# Substitutions in a minibinder against a Hyphomicrobiales CBS domain-containing protein

The target is a CBS domain-containing protein from Hyphomicrobiales.

Target sequence: MIRFLTVEKFMVSDIATLTPETEIGQAARFLADRGIAGAPVVDAGDELVGILTKKDCFKAALNAAYYGQWGGAVERYMTKDPETLDIALDIVSAAERFIARPYRLFPVTREGQMVGVLSRSDLLKAFLDVPSIPGS

Starting binder sequence: MSLRERIKETLAREIEGLSDEEADELLLIMIKGVHEGRARILIKEMKALPMFRRKMGGFIRLAEESVALAQ

Backbone model:
């Protein structure tokens, strides 16, 4: 039963993405306007190359204030080569990945191609579909 | 609104107040509940932690109601 509750069922498939060349201030506004904690970064070939979070944008703002270095591209501040979850991964295994890593979201892939994102909040809600959890 | 729907809505609302570390602790409790196959273990583990009694009280009460109705 639990093996059929997979990342695919609970991921967000309407993915808002950034490019490596997006200016960091513009990226911060992008995340704020959409009310999201972070977004995958894809290159011109549609390859997943990173993840940028609001925390990364905050670090960039601190660097600007301290060093007088305004701007810069998403590529400079993003987490490169992000760990991903396979679309068929079960939700228990996905939860173990979140516990083991300090990431706020994981890109979800099918055969290496990104098809969604999963957050802790998405995953906590997914456990409500498990029969031994109240609300199933 | 059904009890199932109330539980889902309450969980979604209350988890917004958790830190990343608190959310990870809740994930661990969820995993334990899956492995043990018993909703009472999830409720017991959550009630043992003051942060969940404070921040997840609505979910805990609804979860207790759900378990009681299943008897």
């Amino acid at each position: 039963m639990i093996r059929f509750l997979t990342v695919e069922k609970f991921m967000v498939s309407d993915i808002a993405t950034l490019t490596p060349e997006t200016e960091i201030g513009q990226a911060a506004r992008f995340l704020a306007d959409r009310g999201i904690a972070g977004a995958p970064v894809v290159d011109a070939g549609d390859e997943l190359v990173g993840i940028l979070t609001k925390k990364d944008c905050f670090k960039a703002a601190l660097n600007a204030a301290y060093y007088g270095q305004w701007g810069g591209a998403v590529e400079r501040y993003m987490t490169k080569d992000p760990e991903t979850l396979d679309i068929a991964l079960d939700i228990v295994s996905a939860a173990e990945r979140f516990i083991a890593r300090p990431y706020r979201l994981f890109p979800v892939t099918r055969e290496g191609q990104m098809v969604g994102v999963l957050s802790r909040s998405d995953l906590l809600k997914a456990f409500l579909d498990v029969p031994s959890i109240p609300g199933s | 609104m059904s009890l199932r729907e109330r539980i889902k809505e309450t969980l979604a609302r209350e988890i917004e107040g958790l830190s990343d570390e608190e959310a990870d602790e809740l994930l661990l409790i969820m995993i334990k509940g899956v492995h043990e196959g018993r909703a009472r273990i999830l409720i017991k583990e959550m009630k043992a932690l003051p942060m969940f009694r404070r921040k997840m009280g609505g979910f805990i009460r609804l979860a207790e109601e759900s378990v009681a109705l299943a008897q």

Every structure and binding outcome here is a computational prediction, not a measurement.

## Leu27→Trp and Ile43→Glu

Binder Leu27, in helix 2, sits among target Ile99, Arg120, Leu123, Leu124 and Phe127, while binder Ile43, in helix 3, has no consistent partner on the target. With the substitutions together, predicted affinity falls far below that of the starting design, which remains the running best.

No reliable binding arrangement emerges. Tryptophan may be too bulky for the space leucine fills, or glutamate may disturb the binder's own packing, and this variant cannot separate those effects.

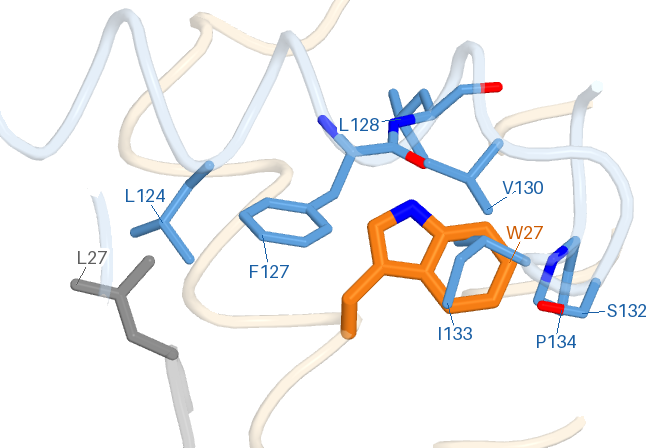
Leu27→Trp overlaid on the earlier pose, with the old side chain gray, the new one orange, and target residues including Leu124, Phe127 and Leu128 blue. The close-ups each come from a single predicted structure, whose polar contacts are dashed; the text follows the consensus of the predictions, so the two can differ.

## Leu27→Lys

Here only binder Leu27 changes, putting a charged side chain where leucine meets the mostly nonpolar patch around target Leu123, Leu124 and Phe127. The variant is a much poorer predicted binder than the start.

Its position on the target is uncertain. Lysine probably pays a high price for moving its charged tip out of water into this patch, especially beside the like-charged target Arg120.

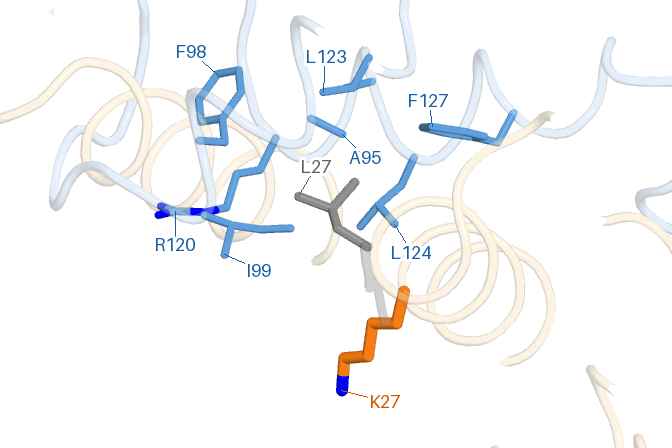
Leu27→Lys overlaid on the earlier pose, among target Ile99, Arg120, Leu123, Leu124 and Phe127.

## Asp24→Tyr and Leu28→Arg

In binder helix 2, Asp24 forms a salt bridge with target Arg120, and Leu28 rests against target Ile99. Predicted affinity rises, and this variant becomes the running best.

Binder Tyr24 lies against target Phe98, Ile99, Pro102 and Arg120. It also hydrogen-bonds to that arginine and to the backbone of target Pro102 and Tyr103. Binder Arg28 keeps the contact with target Ile99. The tyrosine's broad ring and polar hydroxyl plausibly more than repay the lost salt bridge, but the gain belongs to the pair, since neither substitution is made alone.

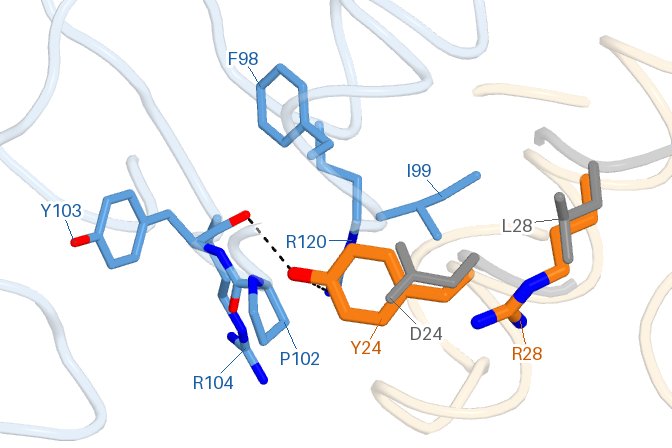
Asp24→Tyr and Leu28→Arg with target Phe98, Ile99, Pro102, Tyr103 and Arg120.

## Leu11→Phe

Binder Leu11, in helix 1, touches target Lys125 and Leu128. The phenylalanine variant scores above the running best, so the substitution is carried forward.

The ring keeps those partners and also reaches target Leu124, while binder Leu27 picks up contact with target Phe127 and binder Ile7 loses target Leu128. A larger nonpolar side chain likely covers this face of the target helix more completely.

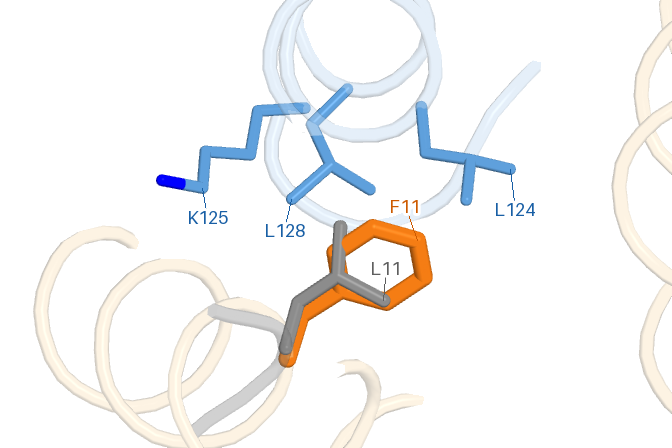
Leu11→Phe beside target Leu124, Lys125 and Leu128.

## Asp20→Gln

Binder Asp20, in helix 2, makes salt bridges with target Arg104 and Arg120. With glutamine in its place, predicted affinity is far lower, and the aspartate stays.

The prediction gives no dependable complex to inspect. Glutamine can hydrogen-bond, but it is longer and neutral, so the likely problem is the loss of a well-placed negative charge between the arginines.

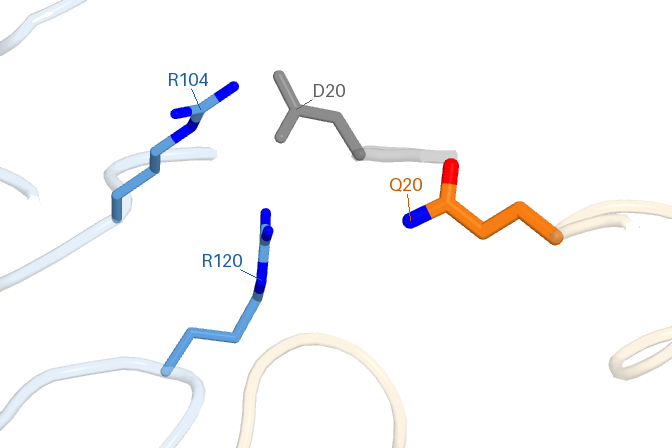
Asp20→Gln superimposed on the earlier pose, with target Arg104 and Arg120.

## Ile31→Leu

In the running best, binder Ile31 in helix 2 contacts target Ala95. Changing it to its isomer leucine gives a poorer predicted binder.

Leucine actually touches more of the target, reaching Val92 and Phe127 as well as Ala95, so the contacts do not explain the loss. Isoleucine's branching may simply fit with less strain.

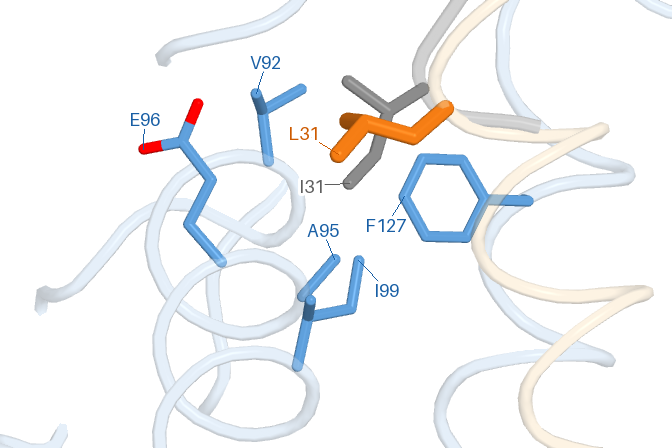
Ile31→Leu near target Val92, Ala95 and Phe127.

## Arg28→Ile

Binder Arg28 leans on target Ile99, and this substitution makes it short and wholly nonpolar. Predicted affinity falls sharply, so arginine is retained.

The variant cannot be placed with confidence. Because the starting design has leucine here, a positive charge does not look essential for docking. The β-branched isoleucine may fit this spot on the helix poorly, or arginine may matter more once binder Tyr24 is present.

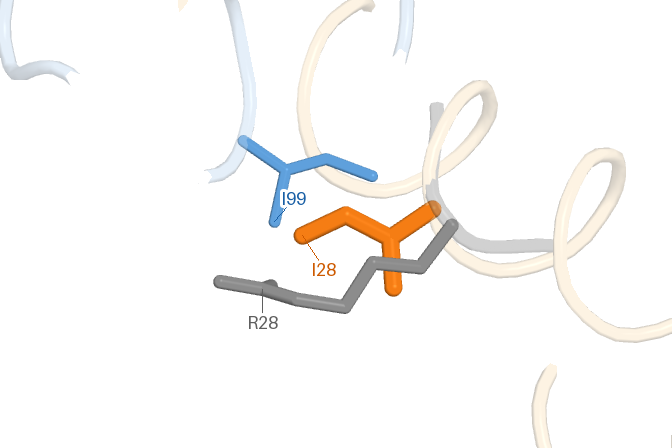
Arg28→Ile next to target Ile99.

## Phe59→Pro

Binder Phe59 reaches from helix 4 to target Leu128. The proline variant scores far below the running best.

No trustworthy pose is found. Proline lacks the backbone NH that helical hydrogen bonding needs, so it probably distorts helix 4 as well as removing an aromatic contact.

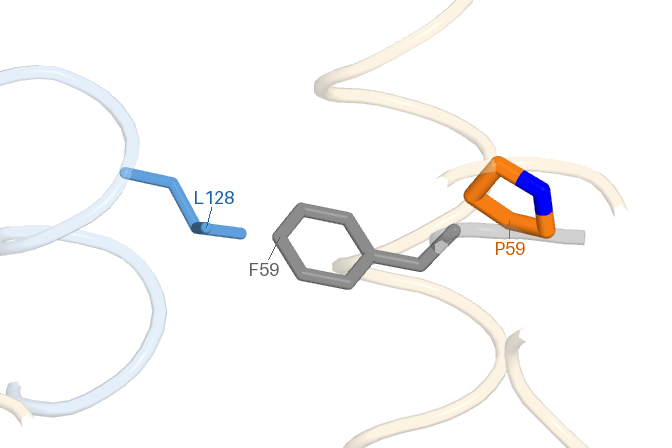
Phe59→Pro with target Leu128.

## His35→Asp

Binder His35, in helix 2, only grazes target Val92. With aspartate there, predicted affinity is much lower, and histidine stays.

The binding mode becomes uncertain, which so faint a contact does not readily explain. Repulsion from nearby target Glu96 is one possibility. Another is that aspartate is unfavorable near the C-terminal end of a helix.

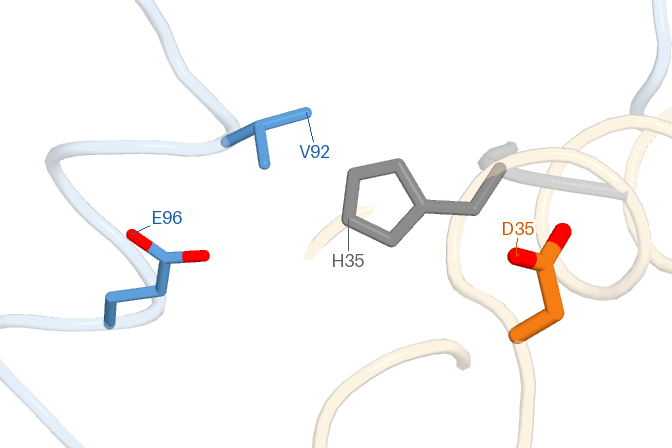
His35→Asp laid over the earlier pose, near target Val92 and Glu96.

## Leu26→Met and Ile31→Tyr

In binder helix 2, Leu26 touches target Leu124 and Ile31 touches target Ala95. Replacing them together makes a far poorer predicted binder, and neither substitution is kept.

There is no convincing pose from which to read new contacts. Position 31 is sensitive even to leucine, which makes the bulky tyrosine a reasonable suspect, though the flexible methionine may contribute.

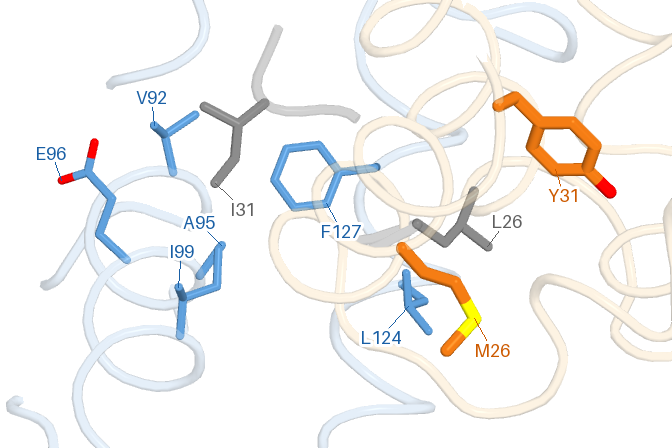
Leu26→Met and Ile31→Tyr overlaid on the earlier pose, with target Val92, Ala95, Leu124 and Phe127.

## Val34→Leu

Binder Val34, late in helix 2, nestles among target Ile2, Val92, Phe127, Val130 and Ile133. Predicted affinity falls with leucine, leaving the running best unchanged.

Leucine still meets target Phe127 and Val130, and its backbone hydrogen-bonds to that of target Ile133, but the other packing is lost. Several binder helix 1 contacts with target Leu128 and Gly135 also disappear. The longer side chain may shift the whole binder enough to loosen distant contacts.

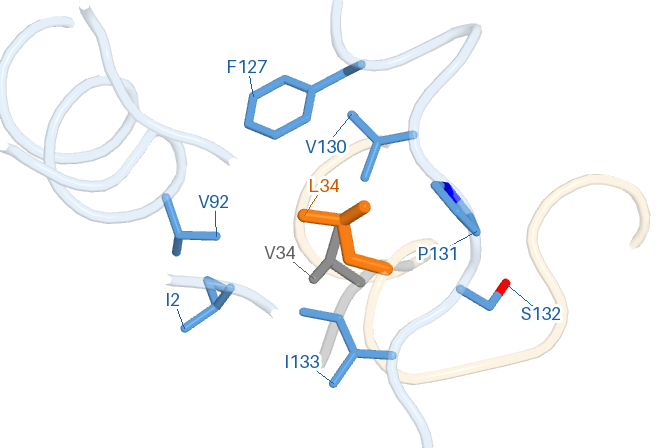
Val34→Leu among target Ile2, Val92, Phe127, Val130 and Ile133.

## Arg38→Gly

Binder Arg38 lies in the loop between helices 2 and 3, where it brushes target Ser132. Predicted affinity is higher with glycine, and this variant takes over as the running best.

Glycine makes only marginal contact with target Ser132 and Ile133. Meanwhile, binder Arg4 loses its salt bridge to target Asp129, and binder Met30 loses target Ile133. These changes do not account for the gain. Glycine's backbone freedom may let the loop turn more comfortably.

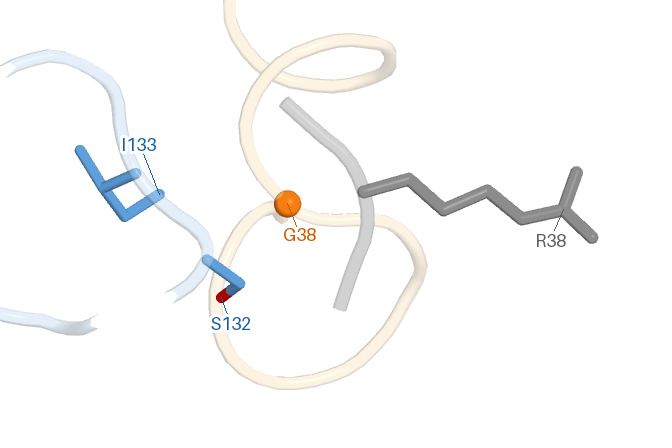
Arg38→Gly beside target Ser132 and Ile133.

## Ala63→Leu

Binder Ala63, in helix 4, sits against target Pro134. Predicted affinity is essentially unchanged with leucine, so the running best keeps alanine.

Leucine only skims target Ile133 and Pro134. Binder Ser66 gains a hydrogen bond to that proline's backbone, but binder Leu42 loses contact with the proline, and binder helix 1 loses some contacts with target Gly135. The gains and losses may roughly cancel.

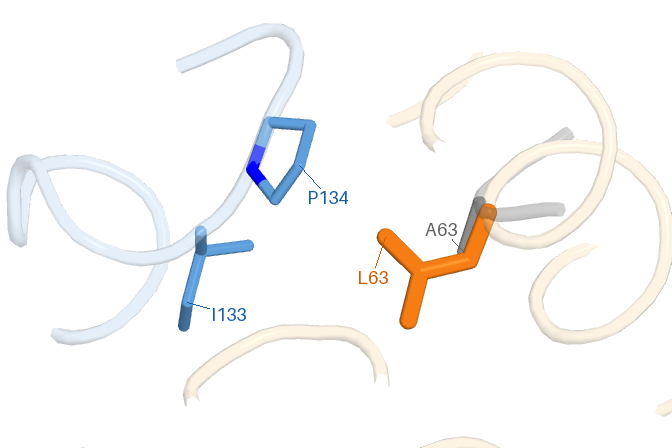
Ala63→Leu with target Ile133 and Pro134.

## Leu27→Ala

This substitution trims binder Leu27, which contacts target Ile99, Arg120, Leu123, Leu124 and Phe127, to a methyl side chain. The variant scores below the running best.

Alanine reaches only target Ile99, and binder Tyr24 also loses its interactions with target Arg120 and the Tyr103 backbone. Leucine therefore seems both to fill the patch and to help seat its neighbor. Together with the lysine result, this suggests that size and nonpolar character each matter here.

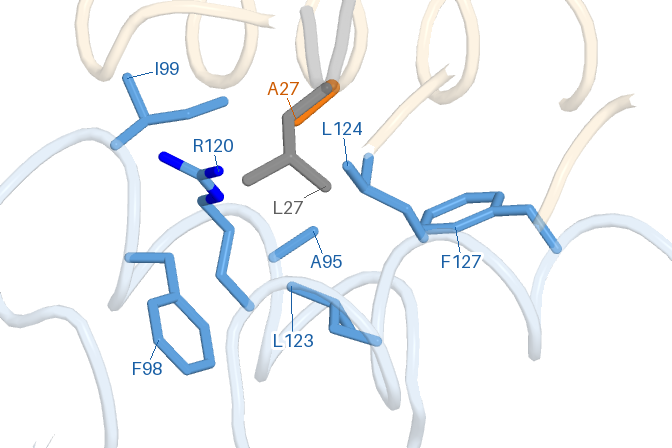
Leu27→Ala facing target Ile99, Arg120, Leu123, Leu124 and Phe127.

## Lys8→Ile

Binder Lys8, in helix 1, lies along target Leu128 and forms a salt bridge with target Asp129. Predicted affinity is lower with isoleucine, so lysine stays.

Isoleucine preserves the packing but cannot pair with the aspartate. Binder Arg4 regains its own salt bridge to target Asp129, apparently without making up the difference. Lysine probably suits this site because it offers a nonpolar stem and a charged tip together.

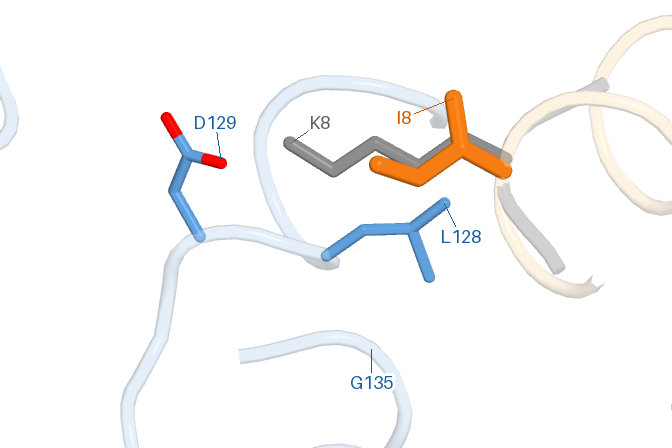
Lys8→Ile near target Leu128, Asp129 and Gly135.

## Ile15→Leu and Asp20→Gln

Binder Ile15, in helix 1, touches target Ser121 and Leu124, while binder Asp20 pairs with target Arg104 and Arg120. The combined variant scores far below the running best and is set aside.

Leucine retains the old partners and adds target Lys125. Glutamine hydrogen-bonds to target Arg104, but the salt bridges are gone. Since Asp20→Gln alone causes a large predicted loss on an earlier background, it is the likelier cause, and the effect of Ile15→Leu remains unknown.

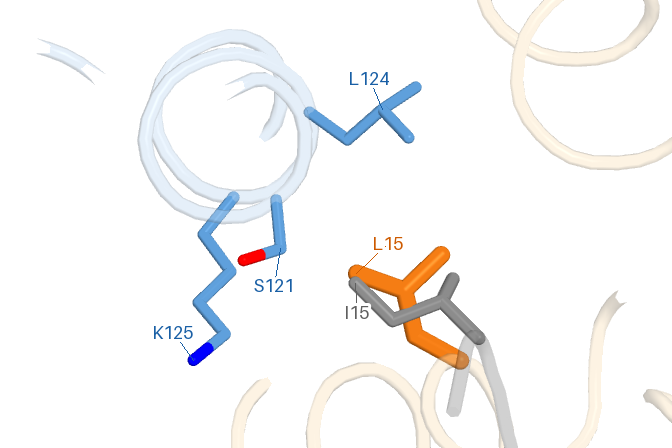
Ile15→Leu with target Ser121, Leu124 and Lys125.

## Ile7→Tyr and Ile31→Arg

Binder Ile7, in helix 1, contacts target Pro134 and Gly135, and binder Ile31 now contacts target Val92 and Ala95. The variant is a poorer predicted binder than the running best.

Tyrosine touches target Pro134 and hydrogen-bonds to its backbone but loses target Gly135, while arginine keeps only target Val92. Binder Tyr24 also loses its hydrogen bond to target Arg120. A long, charged residue at position 31 may unsettle helix 2, although neither substitution is isolated.

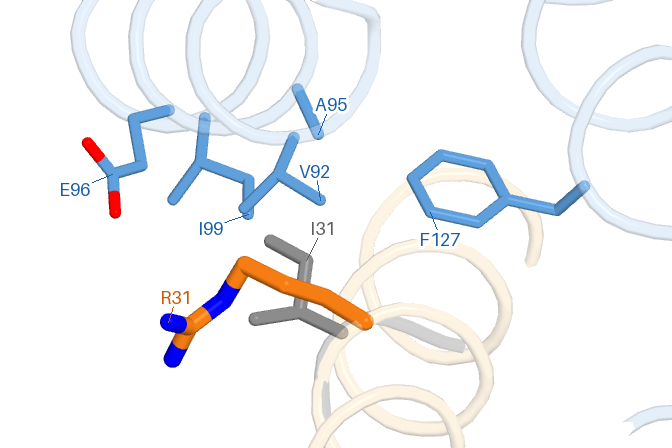
Ile31→Arg near target Val92, Ala95, Glu96 and Ile99.

## The final design and what the predictions favor

The best design overall carries Leu11→Phe, Asp24→Tyr, Leu28→Arg and Arg38→Gly. Its predicted affinity is far higher than that of the start, and its interface is modelled with confidence.

Final binder sequence: MSLRERIKETFAREIEGLSDEEAYELLRIMIKGVHEGGARILIKEMKALPMFRRKMGGFIRLAEESVALAQ

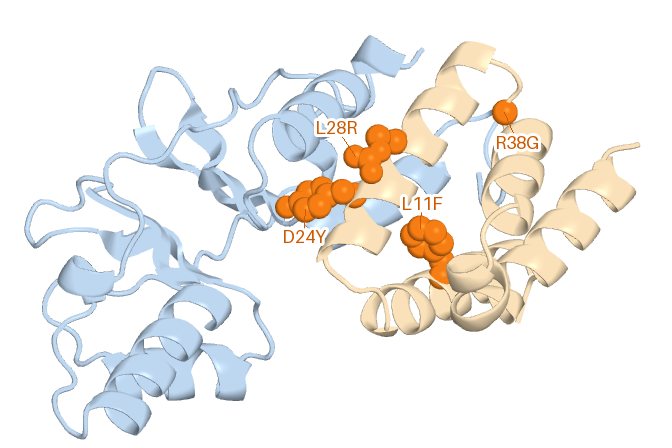
The whole final complex, with the target pale blue, the binder pale orange, and side chains that differ from the start as orange spheres.

The predictions favor a closely fitted nonpolar center. Binder Leu27 fills the patch around target Ile99, Leu123, Leu124 and Phe127, and an aromatic residue at binder position 11 covers target Leu124, Lys125 and Leu128. Near target Val92, the binder's β-branched Ile31 and Val34 are each preferred to leucine.

Around that center, they favor matched charges: binder Asp20 against target Arg104 and Arg120, and binder Lys8 against target Asp129. Binder Tyr24 and Arg28 are favored as a pair, with the tyrosine reaching the backbone of target Pro102 and Tyr103. Glycine is preferred to arginine at binder loop position 38, whereas extra bulk at position 63 brings no clear benefit.

In the binder, the predictions argue against shrinking Leu27 or making it lysine, neutralizing Asp20 or Lys8, and placing isoleucine at 28, aspartate at 35 or proline at 59. They also caution against judging a side chain by how much it touches, since leucine at 31 reaches more of the target yet lowers predicted affinity.